The target is the sensor of an ECF-type sigma factor from Bacteroidota.

Target sequence: MKKVFGTIFFLMAMVAIAGSQERKVQSPEVVQRMKAEKISFISARLDLTTDEAQVFWPVYNEFERKKLELEKKRMELELKTNRKTELPGDEELKKINDEYIATFTEEARLMQDYNKQFLKVLSIQKTVKLYEFERKFRLHMLQEFRHREQSKSDRPAVRKGTDAP

Starting binder sequence: MTEKEKDLLQALKDVYEDLKEAYANGGDKDEIAKVLDEIFEVIKEFNEYVASVNDEEFEEIFADKAFRILELLMLLYD

The two are predicted to dock like this:
Amino acid sequence: MKKVFGTIFFLMAMVAIAGSQERKVQSPEVVQRMKAEKISFISARLDLTTDEAQVFWPVYNEFERKKLELEKKRMELELKTNRKTELPGDEELKKINDEYIATFTEEARLMQDYNKQFLKVLSIQKTVKLYEFERKFRLHMLQEFRHREQSKSDRPAVRKGTDAP
Amino acid sequence: MTEKEKDLLQALKDVYEDLKEAYANGGDKDEIAKVLDEIFEVIKEFNEYVASVNDEEFEEIFADKAFRILELLMLLYD
């Protein structure tokens, strides 16, 4: 019973994401906890020094914010062509499509710019591993969700509702 | 790619379409909460699948796509 507190924080984050109706109190805490977990996960695996971490994390967080804004922009452009109302005419549709394609060009430019900034702080080896560990962090969070769901399933909970004989 | 893996990726696409619908309707918090329920059900199916199948490439692709949807949901909550 000695290593429960870390799991409790993960469970609280996943519950808050899963549908808290009191978002304003829990959303800032959940976001901060997810950021702290990401910082801990990546910092430990990259063996970041204190000096590296102090410069790296503000740059990385800005990079991630900018990428997310591009994804939101793509979603907004898709809605202009995906709604059940009348489709735009060919000229406006061309403009929307050009903007959509441009978001990918901008994302590539963003990645190049921030890769240069990362290399000013991190070795090339740490920078390459950063991209690997980013992919692994997302899987790590889903695996923590699985552990939470397995704990629920292990409890003896009888659900009535089957009509099959 | 297996048929089940295609189904799981399609389920993520369906969640993303529902997210776009919720956003187009003004980002109502109740609608966003329903989309959160949807993606957690898909993640649950994914976790059940990967408990018995070892496909690292699929797992990373799914996790990347699923978590990007979660990040958009968190952005729209705020």
């Amino acid at each position: 019973m000695k290593k429960v507190f870390g799991t409790i924080f993960f469970l609280m984050a996943m519950v808050a994401i899963a549908g808290s109706q009191e978002r304003k109190v829990q959303s800032p805490e959940v976001v901060q906890r997810m950021k702290a977990e990401k910082i801990s996960f990546i910092s430990a695996r990259l063996d970041l020094t204190t000096d590296e971490a102090q410069v790296f994390w503000p740059v990385y967080n800005e990079f991630e914010r900018k990428k997310l804004e591009l994804e939101k922009k793509r979603m907004e452009l898709e809605l202009k062509t995906n709604r059940k109302t009348e489709l735009p005419g060919d000229e406006e549709l061309k403009k929307i499509n050009d903007e959509y394609i441009a978001t990918f060009t901008e994302e590539a430019r963003l990645m190049q710019d921030y890769n240069k900034q990362f290399l000013k702080v991190l070795s090339i080896q740490k920078t390459v591993k950063l991209y690997e560990f980013e992919r692994k962090f997302r899987l790590h969070m889903l695996q923590e969700f699985r552990h939470r769901e397995q704990s629920k399933s292990d409890r003896p909970a009888v659900r009535k509702g089957t009509d099959a004989p | 790619m297996t048929e089940k893996e295609k189904d799981l990726l399609q389920a993520l696409k369906d969640v993303y379409e529902d997210l776009k619908e919720a956003y187009a309707n003004g980002g109502d918090k109740d609608e966003i909460a329903k989309v959160l329920d949807e993606i957690f059900e898909v993640i649950k199916e994914f976790n059940e699948y990967v408990a018995s199948v070892n496909d690292e490439e699929f797992e990373e692709i799914f996790a990347d796509k699923a978590f990007r949807i979660l990040e958009l949901l968190m952005l729209l909550y705020d």

All structures and effects on binding described here are a model's predictions, presumably reasonable ones, and none has been measured.

Step 1 introduces E21W into the starting design, the initial baseline, and is predicted to be harmless but no help. In binder helix 1, E21 only grazes target K84, whereas the larger tryptophan packs against it. The binder shifts, bringing its L76 against target K72 and breaking the hydrogen bond from its E17 to target N82. These gains and losses may cancel, and the baseline is unchanged.

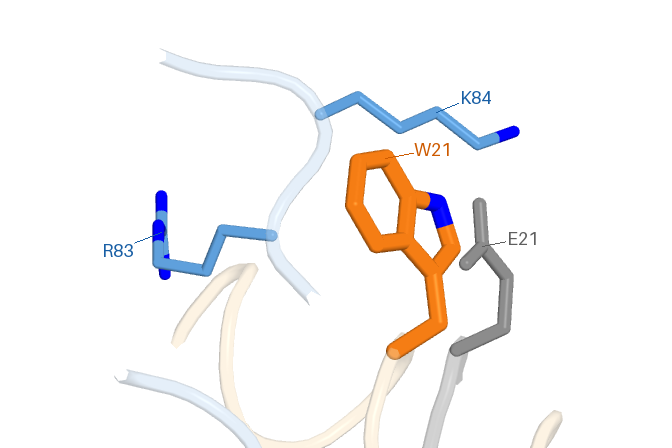
E21W beside target R83 and K84, with the old side chain in gray, the new one in orange and target residues in blue. The close-ups each come from a single predicted structure, whose polar contacts are dashed; the text goes by what most predictions agree on, which may be fewer bonds.

Step 2 pairs A63V with E71Q, and by the model the variant is much less likely to bind. In the baseline, these helix 3 residues pack on target L139 and form a salt bridge with target R138, respectively. Valine adds a branched side chain that helices accommodate less readily, and glutamine removes the charge. The model cannot place the variant reliably, so either could be responsible. Neither is kept.

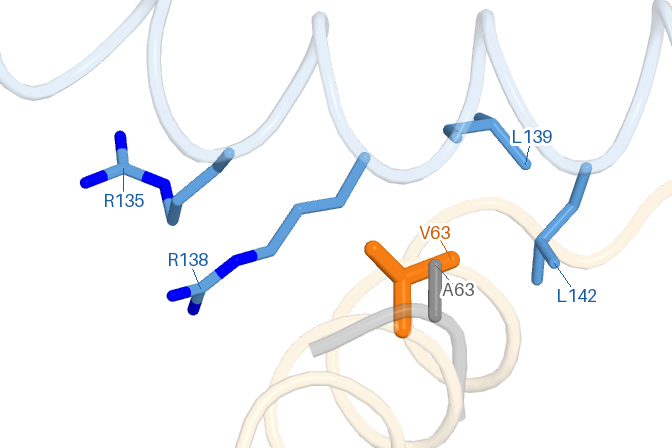
A63V near target R135, R138, L139 and L142, with the variant laid onto the baseline pose.

Step 3 makes the single mutation F62W, which is predicted to be very harmful. F62, in binder helix 3, rests against target L142. Tryptophan preserves the aromatic character, yet no dependable complex emerges, suggesting that its larger ring system does not fit the space that phenylalanine fills. F62 stays.

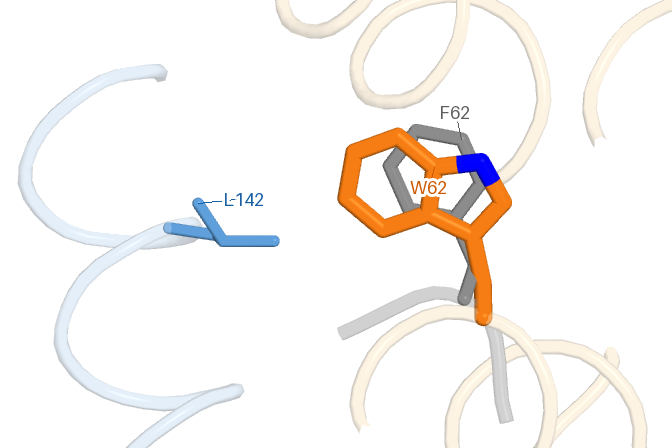
F62W beside target L142, with the variant superposed on the baseline pose.

In step 4, E60H and F62G together make binding far less likely, by the model. Histidine gives up the negative charge that pairs binder E60 with target R135. Glycine removes the ring that covers target L142 and tends to loosen a helix. The placement becomes uncertain and the pair is dropped. Although the effects cannot be separated, this and step 3 are consistent with position 62 needing a hydrophobic side chain of about phenylalanine's size.

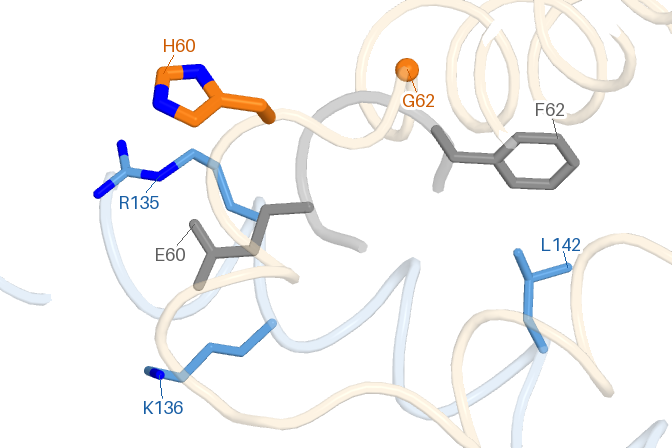
E60H and F62G near target R135, K136 and L142, with the variant laid onto the baseline pose.

Step 5 combines F40Q, R68I and E71K, a set predicted to be strongly harmful. F40, in binder helix 2, has no consistent target contact at this stage, though a polar replacement could disturb the binder's own packing. Isoleucine removes the salt bridge from binder R68 to target E71, along with a possible repulsion from target R74. Lysine puts a positive charge where binder E71 pairs with target R138. No reliable pose remains to distinguish these effects, and all are discarded.

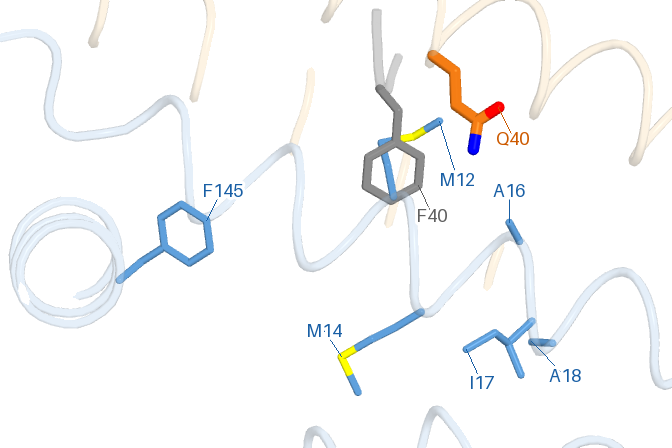
F40Q with target M12, M14, A16, I17, A18 and F145.

With Y16L and L75Y, step 6 gives a design that the model finds less likely to bind. Binder Y16 packs on target M75 and E78 and hydrogen-bonds to E78, while the shorter, nonpolar leucine holds no lasting contact. In helix 3, L75 packs on target L68 and K72, and the tyrosine lies on L68 and E69 instead.

As the pose moves, binder Y23 gains a hydrogen bond to target K72 and binder E71 a salt bridge to target K38. However, binder R68 approaches the like-charged target R138, and binder E17 loses its bond to target N82. Losing the Y16 contacts is a plausible cause, though it is not isolated. The baseline stands.

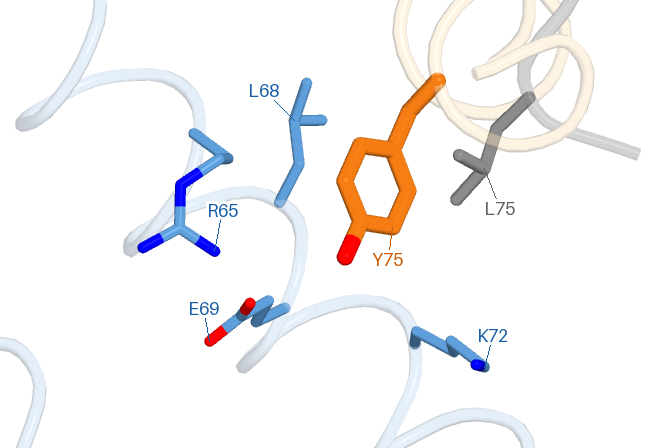
L75Y among target R65, L68, E69 and K72.

Step 7, F40A with D64Y, is predicted to be very harmful. Alanine strips the ring from binder position 40, possibly leaving a cavity, while tyrosine replaces the helix 3 aspartate that forms a salt bridge with target R138. The variant has no trustworthy placement, so the cost cannot be assigned to either mutation, and neither is retained.

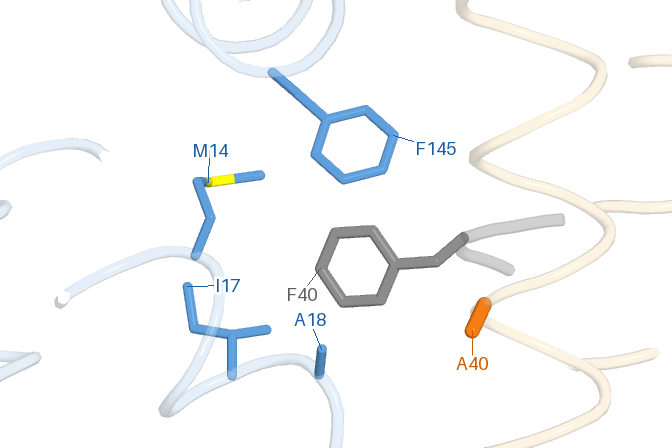
F40A near target M14, I17, A18 and F145, with the variant superposed on the baseline pose.

Step 8 tests N47F alone, and the binder becomes much less likely to bind, by the model. N47, in helix 2, lies against target R146. An aromatic ring can stack on arginine, but here the model no longer settles on a complex. The site may need a smaller or more polar side chain, and the asparagine is kept.

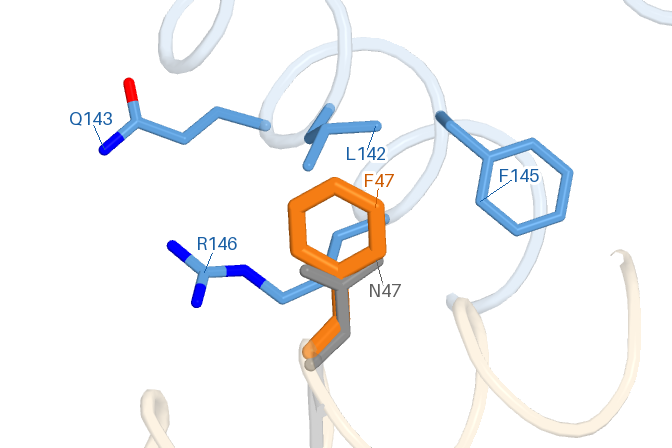
N47F near target L142, Q143, F145 and R146, with the variant laid onto the baseline pose.

The mutation in step 9, L76V, is predicted to do severe harm. Binder L76, near the end of helix 3, only brushes target K72 and M75, yet the valine variant cannot be positioned with confidence. Such light contacts do not explain the result. Valine's shorter reach and poorer fit to a helix may disturb the binder itself. L76 remains.

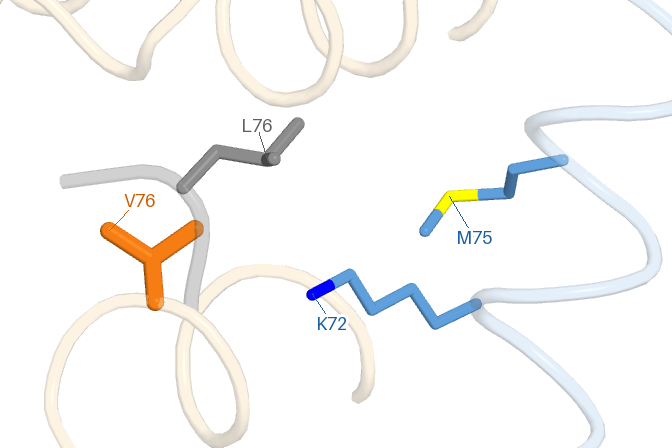
L76V beside target K72 and M75.

Step 10 brings together Y16H and R68Y, leaving the variant far less likely to bind in the model. Histidine is shorter than tyrosine and may not reproduce the packing of binder Y16 on target M75 or its hydrogen bond to target E78. Tyrosine at binder position 68 cannot form the salt bridge to target E71. Both losses are inferred, because the pose is unreliable, and the pair is set aside.

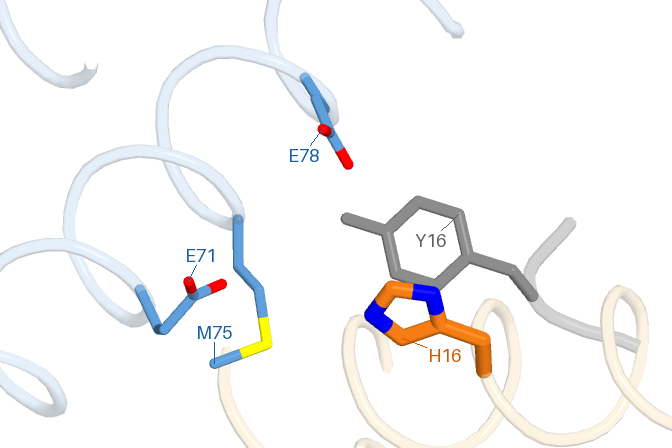
Y16H with target E71, M75 and E78.

Step 11 introduces L36F, which is predicted to be helpful. L36, in binder helix 2, makes no regular contact with the target, whereas phenylalanine reaches target P28, whose ring is a good partner for an aromatic side chain. The pose adjusts and binder L76 comes to pack on target K72. The gain may reflect the new contact, the repositioning or both. This variant becomes the baseline.

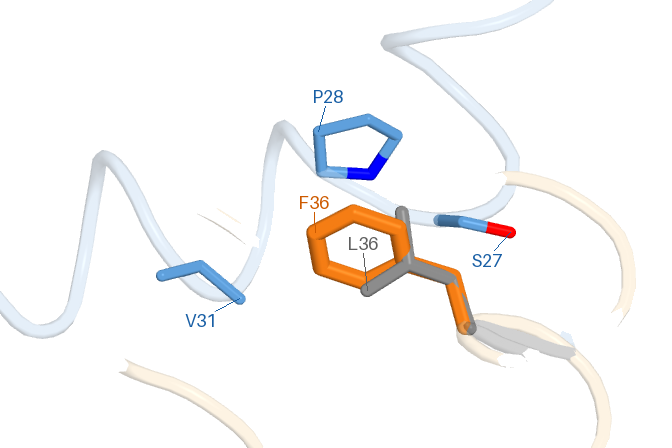
L36F near target S27, P28 and V31, with the old binder laid onto the new pose.

In step 12, I32L leaves the modelled likelihood of binding about the same. Neither side chain at this helix 2 position keeps contact with the target, and the two match in size and are similarly hydrophobic, which probably explains the neutral result despite a shift in pose. The baseline retains I32.

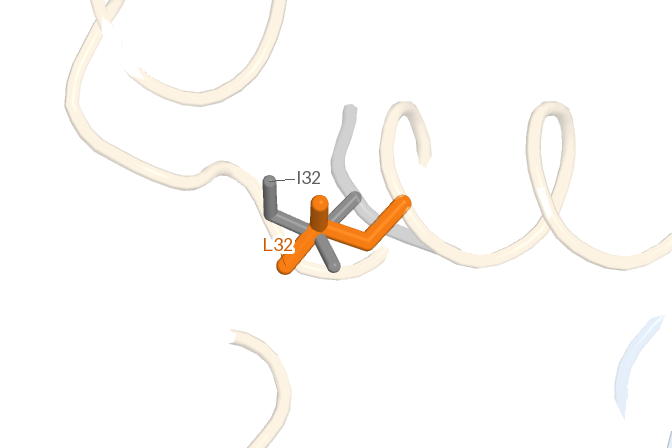
I32L, with no target residue close enough to be drawn.

Step 13 makes F40L, I43V and L72Q, and the combination is predicted to be highly harmful. In the current baseline, binder F40 packs on target S27, I43 on target F145, and L72 on target L68, E71 and K72. The helix 2 mutations shrink hydrophobic side chains, and glutamine makes a helix 3 packing position polar. Poorer packing could explain why no convincing complex forms, but no single mutation can be blamed. None is carried forward.

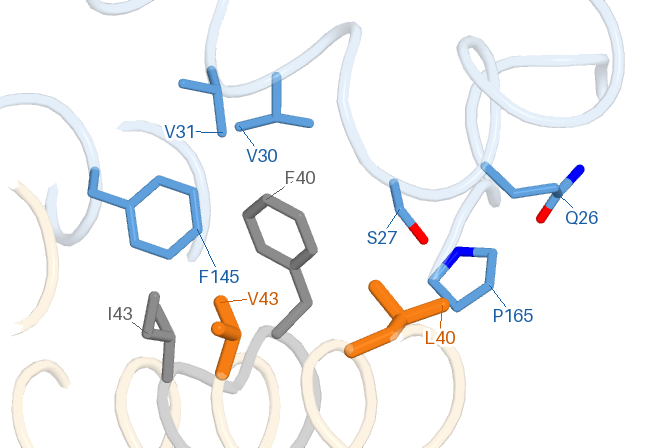
F40L and I43V near target Q26, S27, V30, V31, F145 and P165, with the variant superposed on the baseline pose.

Step 14 joins E59Q to L75Y and yields a design more likely to bind, by the model. In binder helix 3, E59 has no stable target contact and Q59 just grazes target L139. Where L75 packs on target L68 and K72, Y75 spreads across R65, L68 and E69 and hydrogen-bonds to E69. Binder E71 gains a salt bridge to target K38, while binder A63 loses contact with target L142, and binder E71 and L72 with target L68.

A ring with a hydroxyl seems suited to this mixed hydrophobic and charged surface. The same tyrosine appears in the less favorable step 6, however, so its value may depend on context, and Q59 may also contribute. Both mutations enter the baseline.

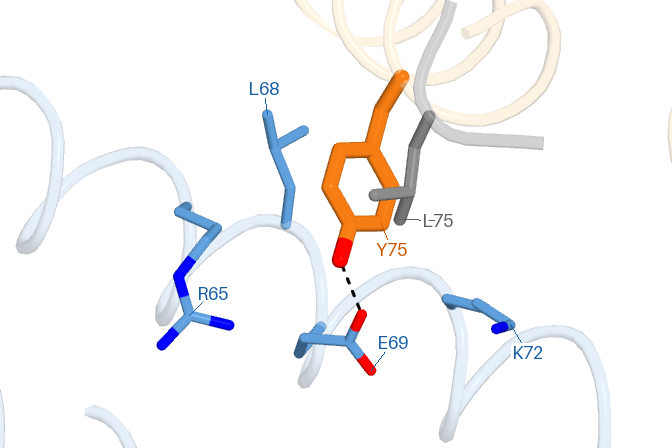
L75Y alongside target R65, L68, E69 and K72.

In step 15, F40A, A63V and Y75E are together predicted to be very harmful. Binder F40 now packs on target V30 and F145, while alanine only skims M14 and F145. V63 keeps the contacts of A63 with target R138 and L139 and adds L142. E75 still touches target L68, but replaces the hydrogen bond to target E69 with a like-charge approach.

The pose shifts, pairing binder R68 with target E71 and returning binder L72 to target L68. Binder F36, E71 and L76 lose target S27, K38 and K72, respectively. Lost aromatic packing and charge repulsion are plausible causes, and the baseline is left as it is.

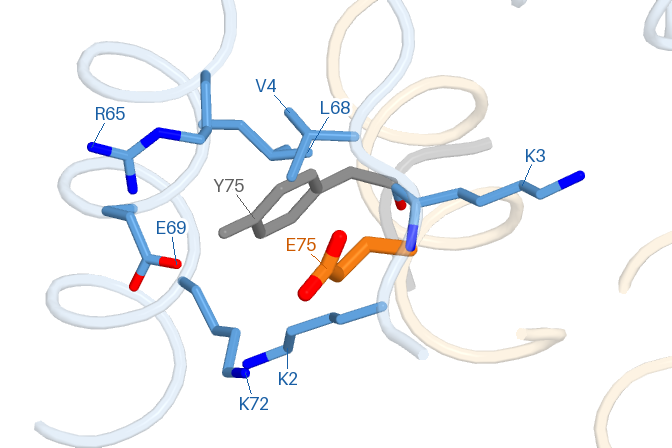
Y75E with target K2, K3, V4, R65, L68, E69 and K72.

Step 16 applies A33D, F36A and F67Y, which the model predicts to be helpful as a set. In binder helix 2, A33 grazes target S27 and D33 grazes P28, while the packing of F36 on S27 dwindles to a light touch. In helix 3, Y67 contacts target M34, F137, R138 and M141, just as F67 does.

These local changes do not explain the gain, but the accompanying shift may. Binder F46, A66 and L70 newly pack on target L139, L142 and F145, respectively, although binder E71 loses its salt bridge to target K38 and binder L76 leaves target K72. No mutation can be credited alone, and the ring at position 36 appears dispensable in this setting. All three are kept.

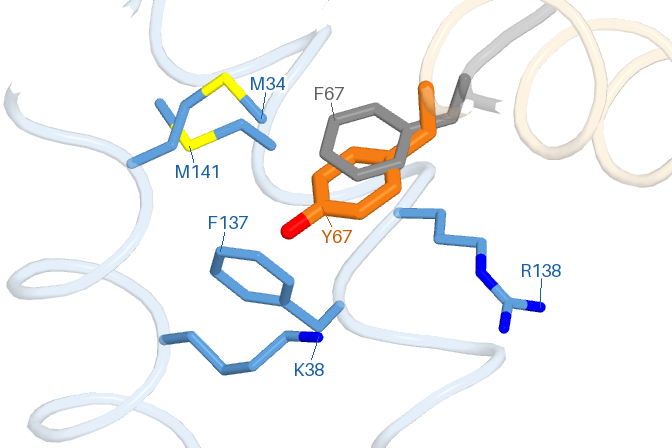
F67Y among target M34, K38, F137, R138 and M141.

The design from step 16 is the best overall. It differs from the start by A33D, L36A, E59Q, F67Y and L75Y, has a confidently modelled interface, and is predicted to be far more likely to bind.

Final binder sequence: MTEKEKDLLQALKDVYEDLKEAYANGGDKDEIDKVADEIFEVIKEFNEYVASVNDEEFQEIFADKAYRILELLMYLYD

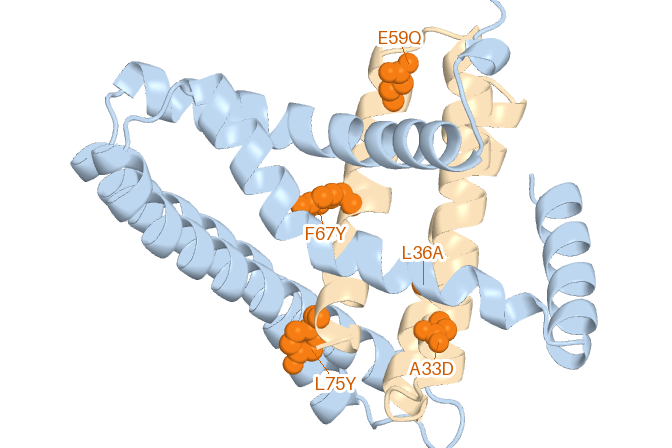
The final complex, with the target in pale blue, the binder in pale orange and the side chains that differ from the start as orange spheres.

For this target, the predictions favor broad hydrophobic coverage of L139, M141, L142 and F145 and the neighboring V30, V31 and M34. The binder supplies this through aromatic residues at 40, 46, 62 and 67, aliphatic ones at 43, 70 and 74, and alanines at 63 and 66. Its small, polar N47 packs on target R146 and hydrogen-bonds to the backbone of L142.

Along the target helix running from L68 to L79, the predictions favor tyrosines that both pack and hydrogen-bond. In the final model, binder Y16 bonds to target E78, Y23 to E76 and Y75 to K72, supported by the packing of binder L19 and L72. Complementary charges join binder K20 to target E78, binder D64 to target R138 and binder R68 to target E71.

The clearest changes to avoid, each predicted to be very harmful alone, are tryptophan at binder position 62, phenylalanine at 47 and valine at 76. Evidence from combined mutations also argues, less directly, against replacing binder Y16 or F40, removing the charges at binder 64, 68 or 71, or placing an acidic side chain at 75, beside target E69.